User: What chemical problem does this site on the luciferase domain-containing protein from Nonomuraea jiangxiensis pose for an antibody Fv?

Expert: Its helices mix greasy side chains with polar and positively charged ones, so a binder must cover the former without stranding the latter. All structures and binding effects here are computed, not measured.

User: The target is: MGRVTRRHPAVREPAFPYAAQAIDSLRSWPALAPAHHDNGVVFTAEDREIVRFNGRGTAHLHLTRPVLDRLMDVLAKSVHLGLATEPGWVVISLEDSMDLHALLALVSVAIKANAEPPAEETVTDGMTSRG

The starting design is: VH: EVQLVESGGGLMRPGGSLKLSCAASGFDFDFSNLSWVRQTPEKRLEWVAYIKFFNDETYYADTEKGRFTISRDNAKNTLYLQLSSLKIEDTAMYYCVRSEVIPGLGVYWGQGTSVTVSS VL: DIKMTQSPSSMYASLGERVTFTCKASQDIGSVLSWFQQRPGKSPKTLIYRADRLDDGVPSRFSGSGSGQDYSLTISSLEYEDMGVYFCLQNDLTRWTFGGGTKLELK

Backbone model:
């Protein structure tokens, strides 16, 4: 209803306005719980990390490997991707309102993907057997 | 092969009810957003309703005023539109439309099912 | 509500001709705009999404351009199979608004 106009800001704008808007929106989602860090916030669902914000203009989203494989072509044509370093995670640069809306849709995907754990994630047994 | 096949249309009197179905195949139904769009006799396209993947959220055009209900059955790969309190202006070809989970991308249209409301 | 106005409402053109359709939004829509083709007796088919991105399988003679409130679709060299009606669509998450269409006929 009442919106601040984009052309005449009367107050200081956040350095990363789309990330700020994403965080504000996600705080209202009943499926998510926020956890704060020094420079950011992580949202979890049932103790699984879903999306991370690190105080910059990017979102790190846990889609899981199977879901990411299904969506990579769509992601490549629809969002500003950053360099990912974790399997099953994607980095999205929130540069415009289309990135914001895409991220919010993708958080819904990530919540559902992490609620149905794949059988393949039990392979880590080999990492703990010699400890 | 992607297929969207609508059914359930017909000739109705004002005040009647009708349930449209859309049988889907050849794509990831659970990871798709789904819509109903209608084309009037004047050939105008009007968005009617939208349901997010996994039966998450529904949205409706203001003009239907709570008379229609969109739903999906992921186990049957089927989208539904319940039309109630039909009016003459609801006369149209009704299309099932599939879109990606990310908004603003292209969409795939079904073949349509015809609804005619007349006294 | 965002209103989408297409022009012209109809157009006659010859094979091989360059044709351009326009679509004007009542407010800035941030290039969240698609173009569809509907051939006679057929359902609509997506040509362009996000104003200037060609959908899969669409011939390269189609192109889209524009930003803000003003958008256009161009066919660089008209072919017989291009006859039909062209629609623009603004589609955000909660509302979709179609233009009134432009009918393209062979001269």
């Amino acid at each position: 209803m009442g919106r601040v106009t984009r052309r005449h800001p009367a107050v200081r704008e956040p350095a990363f306005p789309y990330a700020a808007q994403a965080i504000d929106s996600l705080r209202s989602w009943p499926a998510l719980a926020p956890a704060h860090h020094d420079n950011g916030v992580v949202f979890t669902a049932e103790d699984r990390e879903i999306v991370r914000f690190n105080g910059r203009g990017t979102a790190h989203l846990h889609l899981t490997r199977p879901v990411l494989d299904r969506l990579m072509d769509v992601l490549a044509k629809s969002v500003h991707l950053g360099l990912a370093t974790e399997p099953g995670w994607v980095v999205i640069s929130l540069e415009d309102s289309m990135d914001l809306h895409a991220l919010l849709a993708l958080v819904s995907v990530a919540i559902k993907a992490n609620a149905e754990p794949p059988a393949e994630e039990t392979v880590t047994d080999g990492m703990t057997s010699r400890g | 092969e992607v297929q969207l096949v609508e059914s359930g249309g017909g000739l109705m009197r004002p005040g009647g009810s009708l349930k449209l179905s859309c049988a889907a195949s050849g794509f990831d139904f659970d990871f798709s957003n789904l819509s109903w769009v209608r084309q009037t006799p004047e050939k105008r396209l009007e968005w009617v309703a939208y349901i997010k993947f996994f039966n998450d959220e529904t949205y409706y055009a203001d003009t239907e005023k709570g008379r229609f209900t969109i739903s999906r059955d992921n186990a049957k790969n089927t989208l539904y539109l319940q039309l109630s309190s039909l009016k003459i202006e609801d006369t149209a070809m009704y299309y099932c439309v599939r879109s990606e989970v990310i908004p603003g991308l292209g969409v795939y249209w079904g073949q349509g099912t015809s609804v005619t409301v007349s006294s | 509500d965002i209103k989408m106005t297409q022009s012209p409402s109809s157009m006659y053109a010859s094979l091989g001709e360059r044709v351009t359709f326009t679509c004007k939004a009542s407010q800035d829509i941030g290039s969240v705009l698609s173009w569809f083709q509907q051939r006679p007796g057929k359902s609509p088919k997506t040509l362009i999404y996000r104003a200037d991105r060609l959908d899969d399988g669409v011939p390269s003679r189609f192109s889209g351009s524009g930003s803000g409130q003003d958008y256009s679709l161009t066919i660089s060299s008209l072919e017989y199979e291009d006859m039909g009606v062209y629609f623009c669509l603004q589609n955000d998450l909660t509302r979709w608004t179609f233009g009134g269409g432009t009918k393209l006929e062979l001269k």

Numbering runs sequentially along each chain, and residues without a chain label are the target's.

How does heavy-chain K52Q+P103L rank against the start? Heavy-chain Lys52 has no lasting contact, while heavy-chain Pro103 rests against His101.

Expert: Far below it in predicted binding. No reliable pose emerges, so contacts cannot explain why. Losing proline may loosen the CDR-H3 loop.

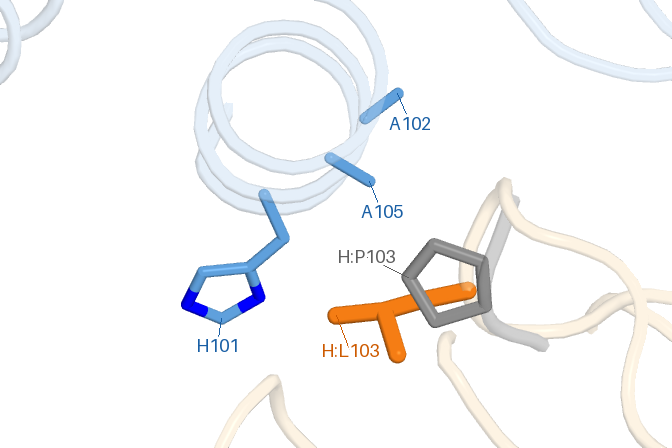
Heavy-chain P103L near His101, Ala102 and Ala105, with the old side chain gray, the new orange and target residues blue. Only one of the repeated predictions is pictured each time, with dashes for its possible hydrogen bonds; a bond that most other predictions lack is treated as absent in the text.

User: Is heavy-chain E100K+I102N an improvement? Heavy-chain Glu100 touches Val74, and heavy-chain Ile102 sits among Val74, Ser78, Ala102 and Leu106.

Expert: No, it is predicted to be a large step backward, with no trustworthy placement. Burying a polar amide in that greasy patch is probably costly, though the charge reversal may also hurt.

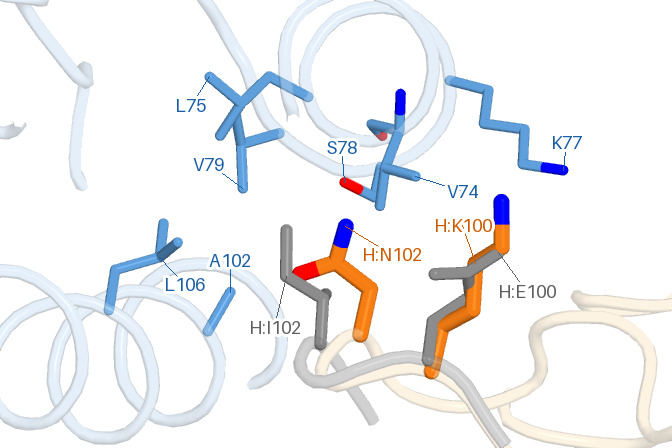
Heavy-chain E100K+I102N, laid onto the earlier pose, near Val74, Ser78, Ala102 and Leu106.

User: How does heavy-chain F31Q + light-chain D28Q compare in predicted affinity? Heavy-chain Phe31 covers Val67, Arg70 and Val109; light-chain Asp28 stays clear of the target.

Expert: It is predicted to fall short of the start. Heavy-chain Gln31 only grazes Arg70, and light-chain Gln28 remains unengaged. Heavy-chain Phe54 picks up Ser108, but uncovering the valines likely costs more.

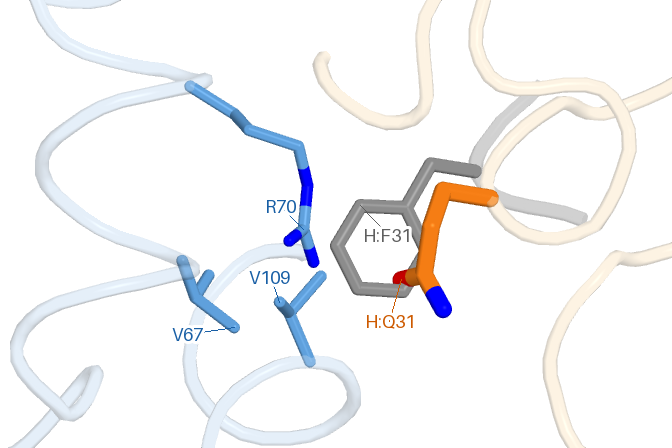
Heavy-chain F31Q near Val67, Arg70 and Val109.

User: Is heavy-chain P103T + light-chain R50K predicted to bind more tightly? The proline meets His101, and light-chain Arg50 hydrogen-bonds to Ser78's backbone while lying against Ser78 and Met98.

Expert: No, far less tightly in the prediction, and the pose is uncertain. Lysine keeps the charge but lacks arginine's flat hydrogen-bonding group; either that or the missing proline could matter.

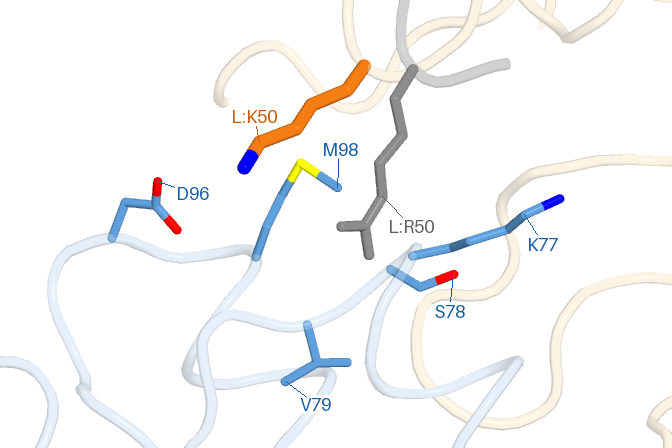
Light-chain R50K near Lys77, Ser78 and Met98.

User: Where does heavy-chain F54D+I102V rank? Heavy-chain Phe54 leans on Lys112, and the isoleucine occupies the Val74 and Leu106 patch.

Expert: Above the start in predicted binding, so it becomes the best design so far. Heavy-chain Val102 keeps isoleucine's partners, and heavy-chain Leu105 gains Lys77. Heavy-chain Asp54 makes no stable contact here, but its charge may suit nearby Lys112. Neither edit can be credited alone.

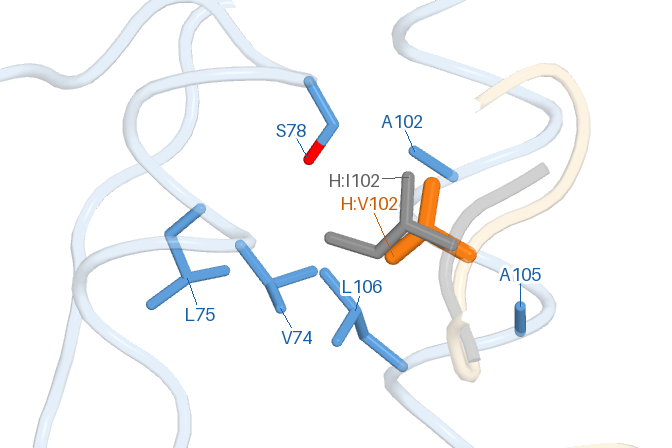
Heavy-chain I102V near Val74, Ser78, Ala102 and Leu106.

User: Does light-chain R50D+D56T improve on that? The arginine holds Ser78 and Met98, and light-chain Asp56 brushes Lys77.

Expert: No, the prediction is a step backward. Neither replacement engages the target, and heavy-chain Pro103 loses His101, although heavy-chain Phe53 gains a backbone hydrogen bond to Lys112. Aspartate is probably too short to stand in for arginine, and it cannot donate the hydrogen bond.

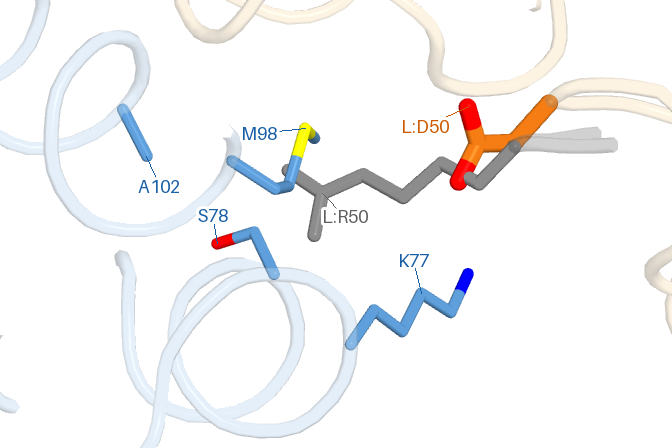
Light-chain R50D near Ser78 and Met98.

User: How does heavy-chain F53M+V101F compare? Heavy-chain Phe53 spans Ser108, Val109 and Lys112, and heavy-chain Val101 touches Val109.

Expert: Its modelled affinity falls far short of the best design so far. Heavy-chain Met53 keeps Val109 and makes a backbone hydrogen bond to Lys112. Heavy-chain Phe101 reaches Leu71, Val74, Leu75, Leu106 and Val109, yet heavy-chain Val102 loses Val74 and light-chain Arg50 loses its packing against Ser78. The bulky new ring may wedge its neighbors away.

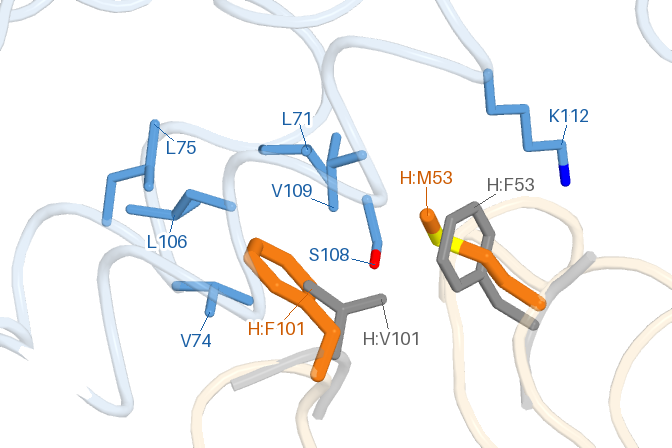
Heavy-chain F53M+V101F near Leu71, Val74, Leu106, Val109 and Lys112.

User: Is heavy-chain F31L + light-chain G30E expected to bind more tightly? The phenylalanine covers Val67, Arg70 and Val109, while light-chain Gly30 skims Met98.

Expert: Yes, more tightly by prediction, and both edits carry forward. Heavy-chain Leu31 nestles against Arg70 and Leu71, and light-chain Glu30 lightly meets Ser97, Met98 and His101. Unlike glutamine, leucine keeps its position greasy, while glutamate offers hydrogen-bond acceptors to a polar edge. Either may help.

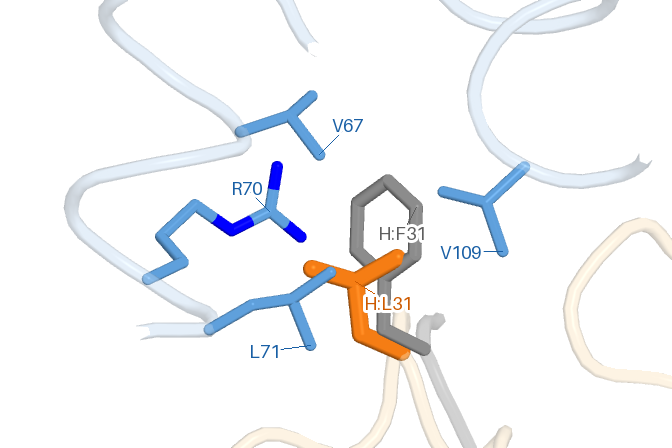
Heavy-chain F31L near Val67, Arg70, Leu71 and Val109.

User: How should heavy-chain F53K + light-chain L93F rank? Heavy-chain Phe53 now lies against Val109 and Lys112, and light-chain Leu93 grazes Ala105.

Expert: Far below the best design so far, as computed. Heavy-chain Lys53 hydrogen-bonds to Ser108 and touches Val109, but brings positive charge close to Lys112. Light-chain Phe93 reaches His101, while heavy-chain Val101 gives up Val109 and heavy-chain Leu31 gains it. Repulsion plausibly compounds the loss of the heavy-chain ring.

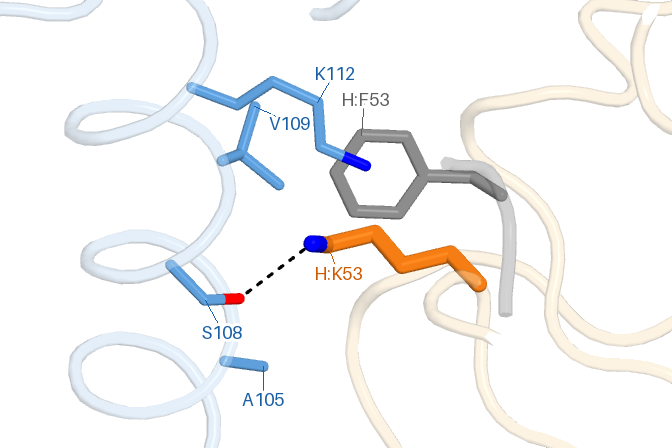
Heavy-chain F53K near Ser108, Val109 and Lys112.

User: Is heavy-chain D54Q + light-chain R50Q an improvement? Heavy-chain Asp54 now contacts Lys112, and the arginine still holds Ser78 and Met98.

Expert: No, it is predicted to be a step backward. Heavy-chain Gln54 stays against Lys112 without the complementary charge. Light-chain Gln50 keeps Met98 but drops Ser78, hydrogen bond included. Both losses could contribute.

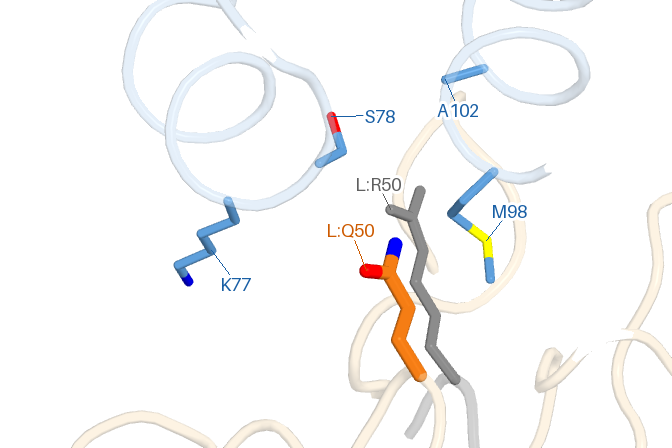
Light-chain R50Q near Ser78 and Met98.

User: How does heavy-chain D30E+P103K compare? Heavy-chain Asp30 brushes Arg70, and the proline rests against His101.

Expert: It falls short in predicted affinity. Both replacements keep those contacts, and heavy-chain Phe53 gains a backbone hydrogen bond to Lys112, so contacts do not explain the decline. Proline's rigidity may again be missed.

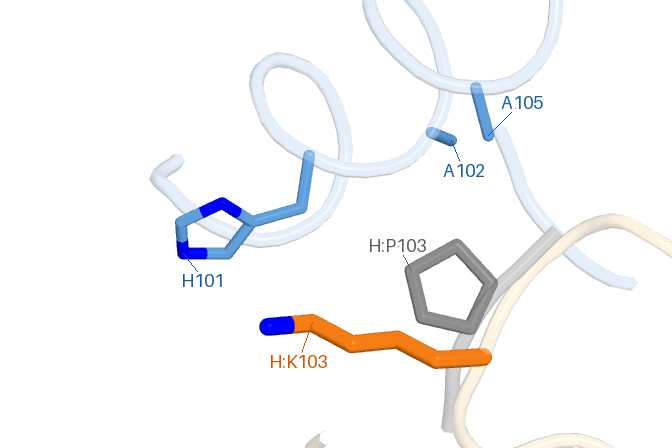
Heavy-chain P103K near His101, Ala102 and Ala105.

User: Is heavy-chain N55G + light-chain D92L predicted to bind more tightly? Neither old residue has a persistent target contact.

Expert: Yes, its computed binding is tighter, and it becomes the best design so far. Light-chain Leu92 settles against His101, and heavy-chain Asp28 adds packing to its salt bridge with Arg70. Leucine likely covers the histidine ring better than aspartate can. Heavy-chain Gly55 stays off the target but might relax its loop.

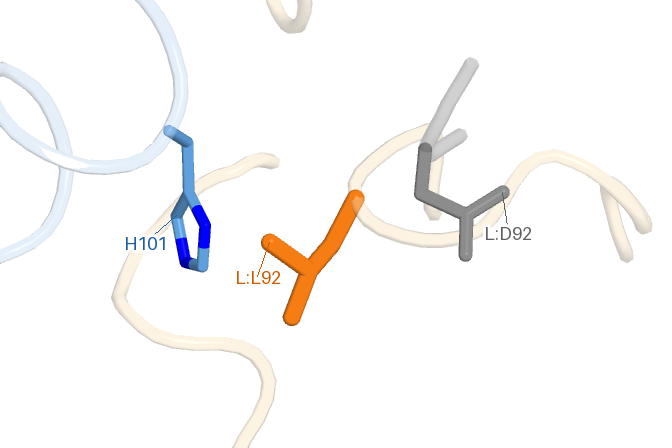
Light-chain D92L near His101.

User: Where does heavy-chain F53N+V101T rank? The phenylalanine spans Ser108, Val109 and Lys112; the valine now meets Leu71 and Val109.

Expert: Below the best design so far in the prediction. Heavy-chain Asn53 disengages, and heavy-chain Thr101 only skims Leu71, Ala105, Leu106 and Val109. Heavy-chain Val102 also loses Ser78, and heavy-chain Asp28 its packing against Arg70. Small polar groups seem poorly suited to this greasy surface.

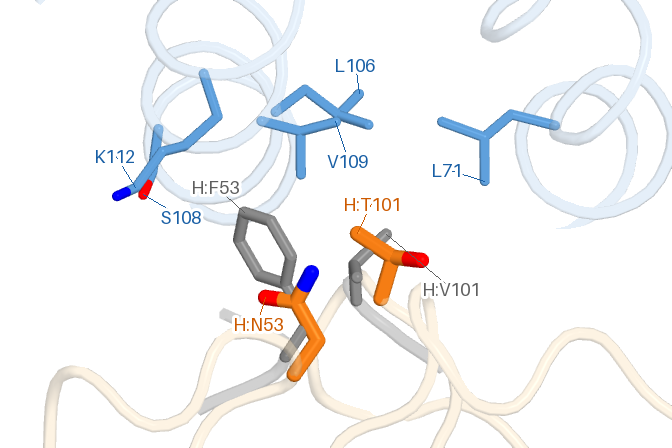
Heavy-chain F53N+V101T near Leu71, Ser108, Val109 and Lys112.

User: Is heavy-chain D30K+F53P an improvement? Heavy-chain Asp30 now forms a salt bridge with Arg70, and the phenylalanine covers Ser108, Val109 and Lys112.

Expert: No, it is modelled as a large step backward. Both positions lose the target, and heavy-chain Lys52 loses a hydrogen bond it had formed with Ser108, though heavy-chain Pro103 gains Met98. Lysine probably repels Arg70, while proline lacks phenylalanine's reach.

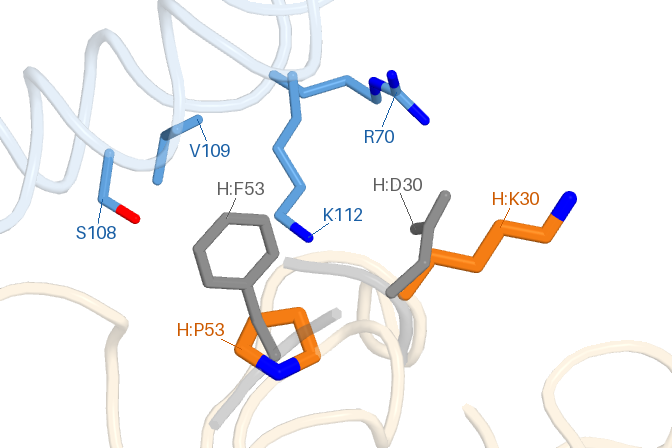
Heavy-chain D30K+F53P near Arg70, Ser108, Val109 and Lys112.

User: How does heavy-chain K52S+L105M compare? The lysine has that bond to Ser108, and heavy-chain Leu105 lies along Lys77 and Ser78.

Expert: Its predicted affinity closely matches the best design so far, which stays unchanged. Heavy-chain Ser52 loses the bond, heavy-chain Met105 keeps both partners, and heavy-chain Pro103 gains Ala102. The lysine looks dispensable, hinting that proline loss drove the heavy-chain K52Q+P103L result.

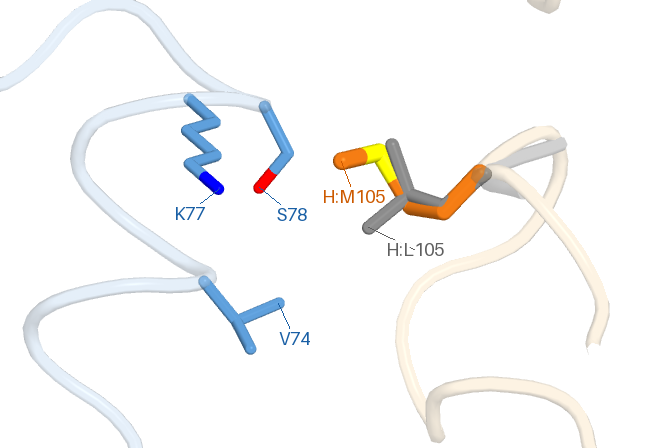
Heavy-chain L105M near Val74, Lys77 and Ser78.

User: Is heavy-chain F53Q+L105P expected to bind more tightly? The phenylalanine covers Ser108, Val109 and Lys112, and the leucine meets Lys77 and Ser78.

Expert: No, it is predicted to bind far less tightly. Heavy-chain Gln53 merely grazes Val109, and heavy-chain Pro105 just brushes Ser78. Heavy-chain Lys52, Val101 and Val102 lose Ser108, Val109 and Val74, respectively. Proline may distort CDR-H3 here, on top of the lost ring.

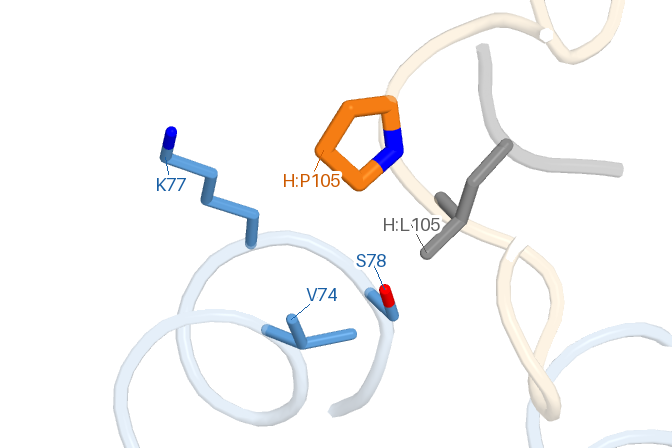
Heavy-chain L105P near Val74, Lys77 and Ser78.

User: Which design is best overall?

Expert: The one carrying heavy-chain F31L+F54D+N55G+I102V and light-chain G30E+D92L. It is predicted to bind far better than the start, with a confidently modelled interface: VH: EVQLVESGGGLMRPGGSLKLSCAASGFDFDLSNLSWVRQTPEKRLEWVAYIKFDGDETYYADTEKGRFTISRDNAKNTLYLQLSSLKIEDTAMYYCVRSEVVPGLGVYWGQGTSVTVSS VL: DIKMTQSPSSMYASLGERVTFTCKASQDIESVLSWFQQRPGKSPKTLIYRADRLDDGVPSRFSGSGSGQDYSLTISSLEYEDMGVYFCLQNLLTRWTFGGGTKLELK

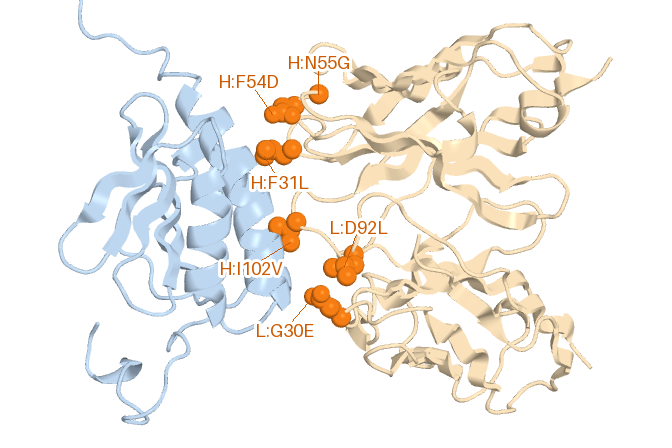
The final complex, with the target pale blue, the binder pale orange and side chains changed from the start as orange spheres.

User: What does this target want from a binder?

Expert: The predictions favor compact greasy side chains at the center: heavy-chain Leu31 against Val67, Arg70 and Leu71, heavy-chain Val101 against Leu71 and Val109, and heavy-chain Val102 between Val74 and Leu106. They also favor heavy-chain Phe53 across Ser108, Val109 and Lys112, heavy-chain Pro103 and light-chain Leu92 at His101, and leucine or methionine at heavy-chain position 105.

Around that center, they favor matched polar partners: heavy-chain Asp28 and Asp30 for Arg70, heavy-chain Asp54 beside Lys112, and light-chain Glu30 hydrogen-bonding to Ser97 and His101. Light-chain Arg50 and Arg53 bond to the backbone of Ser78 and Lys77, respectively.

Because edits come in pairs, individual preferences remain inferences. Still, the predictions argue against polar groups in the greasy center, extra bulk at heavy-chain position 101, proline at heavy-chain position 105, and positive charge facing Arg70 or Lys112. Every candidate replacing heavy-chain Phe53, heavy-chain Pro103 or light-chain Arg50 is predicted to bind less well.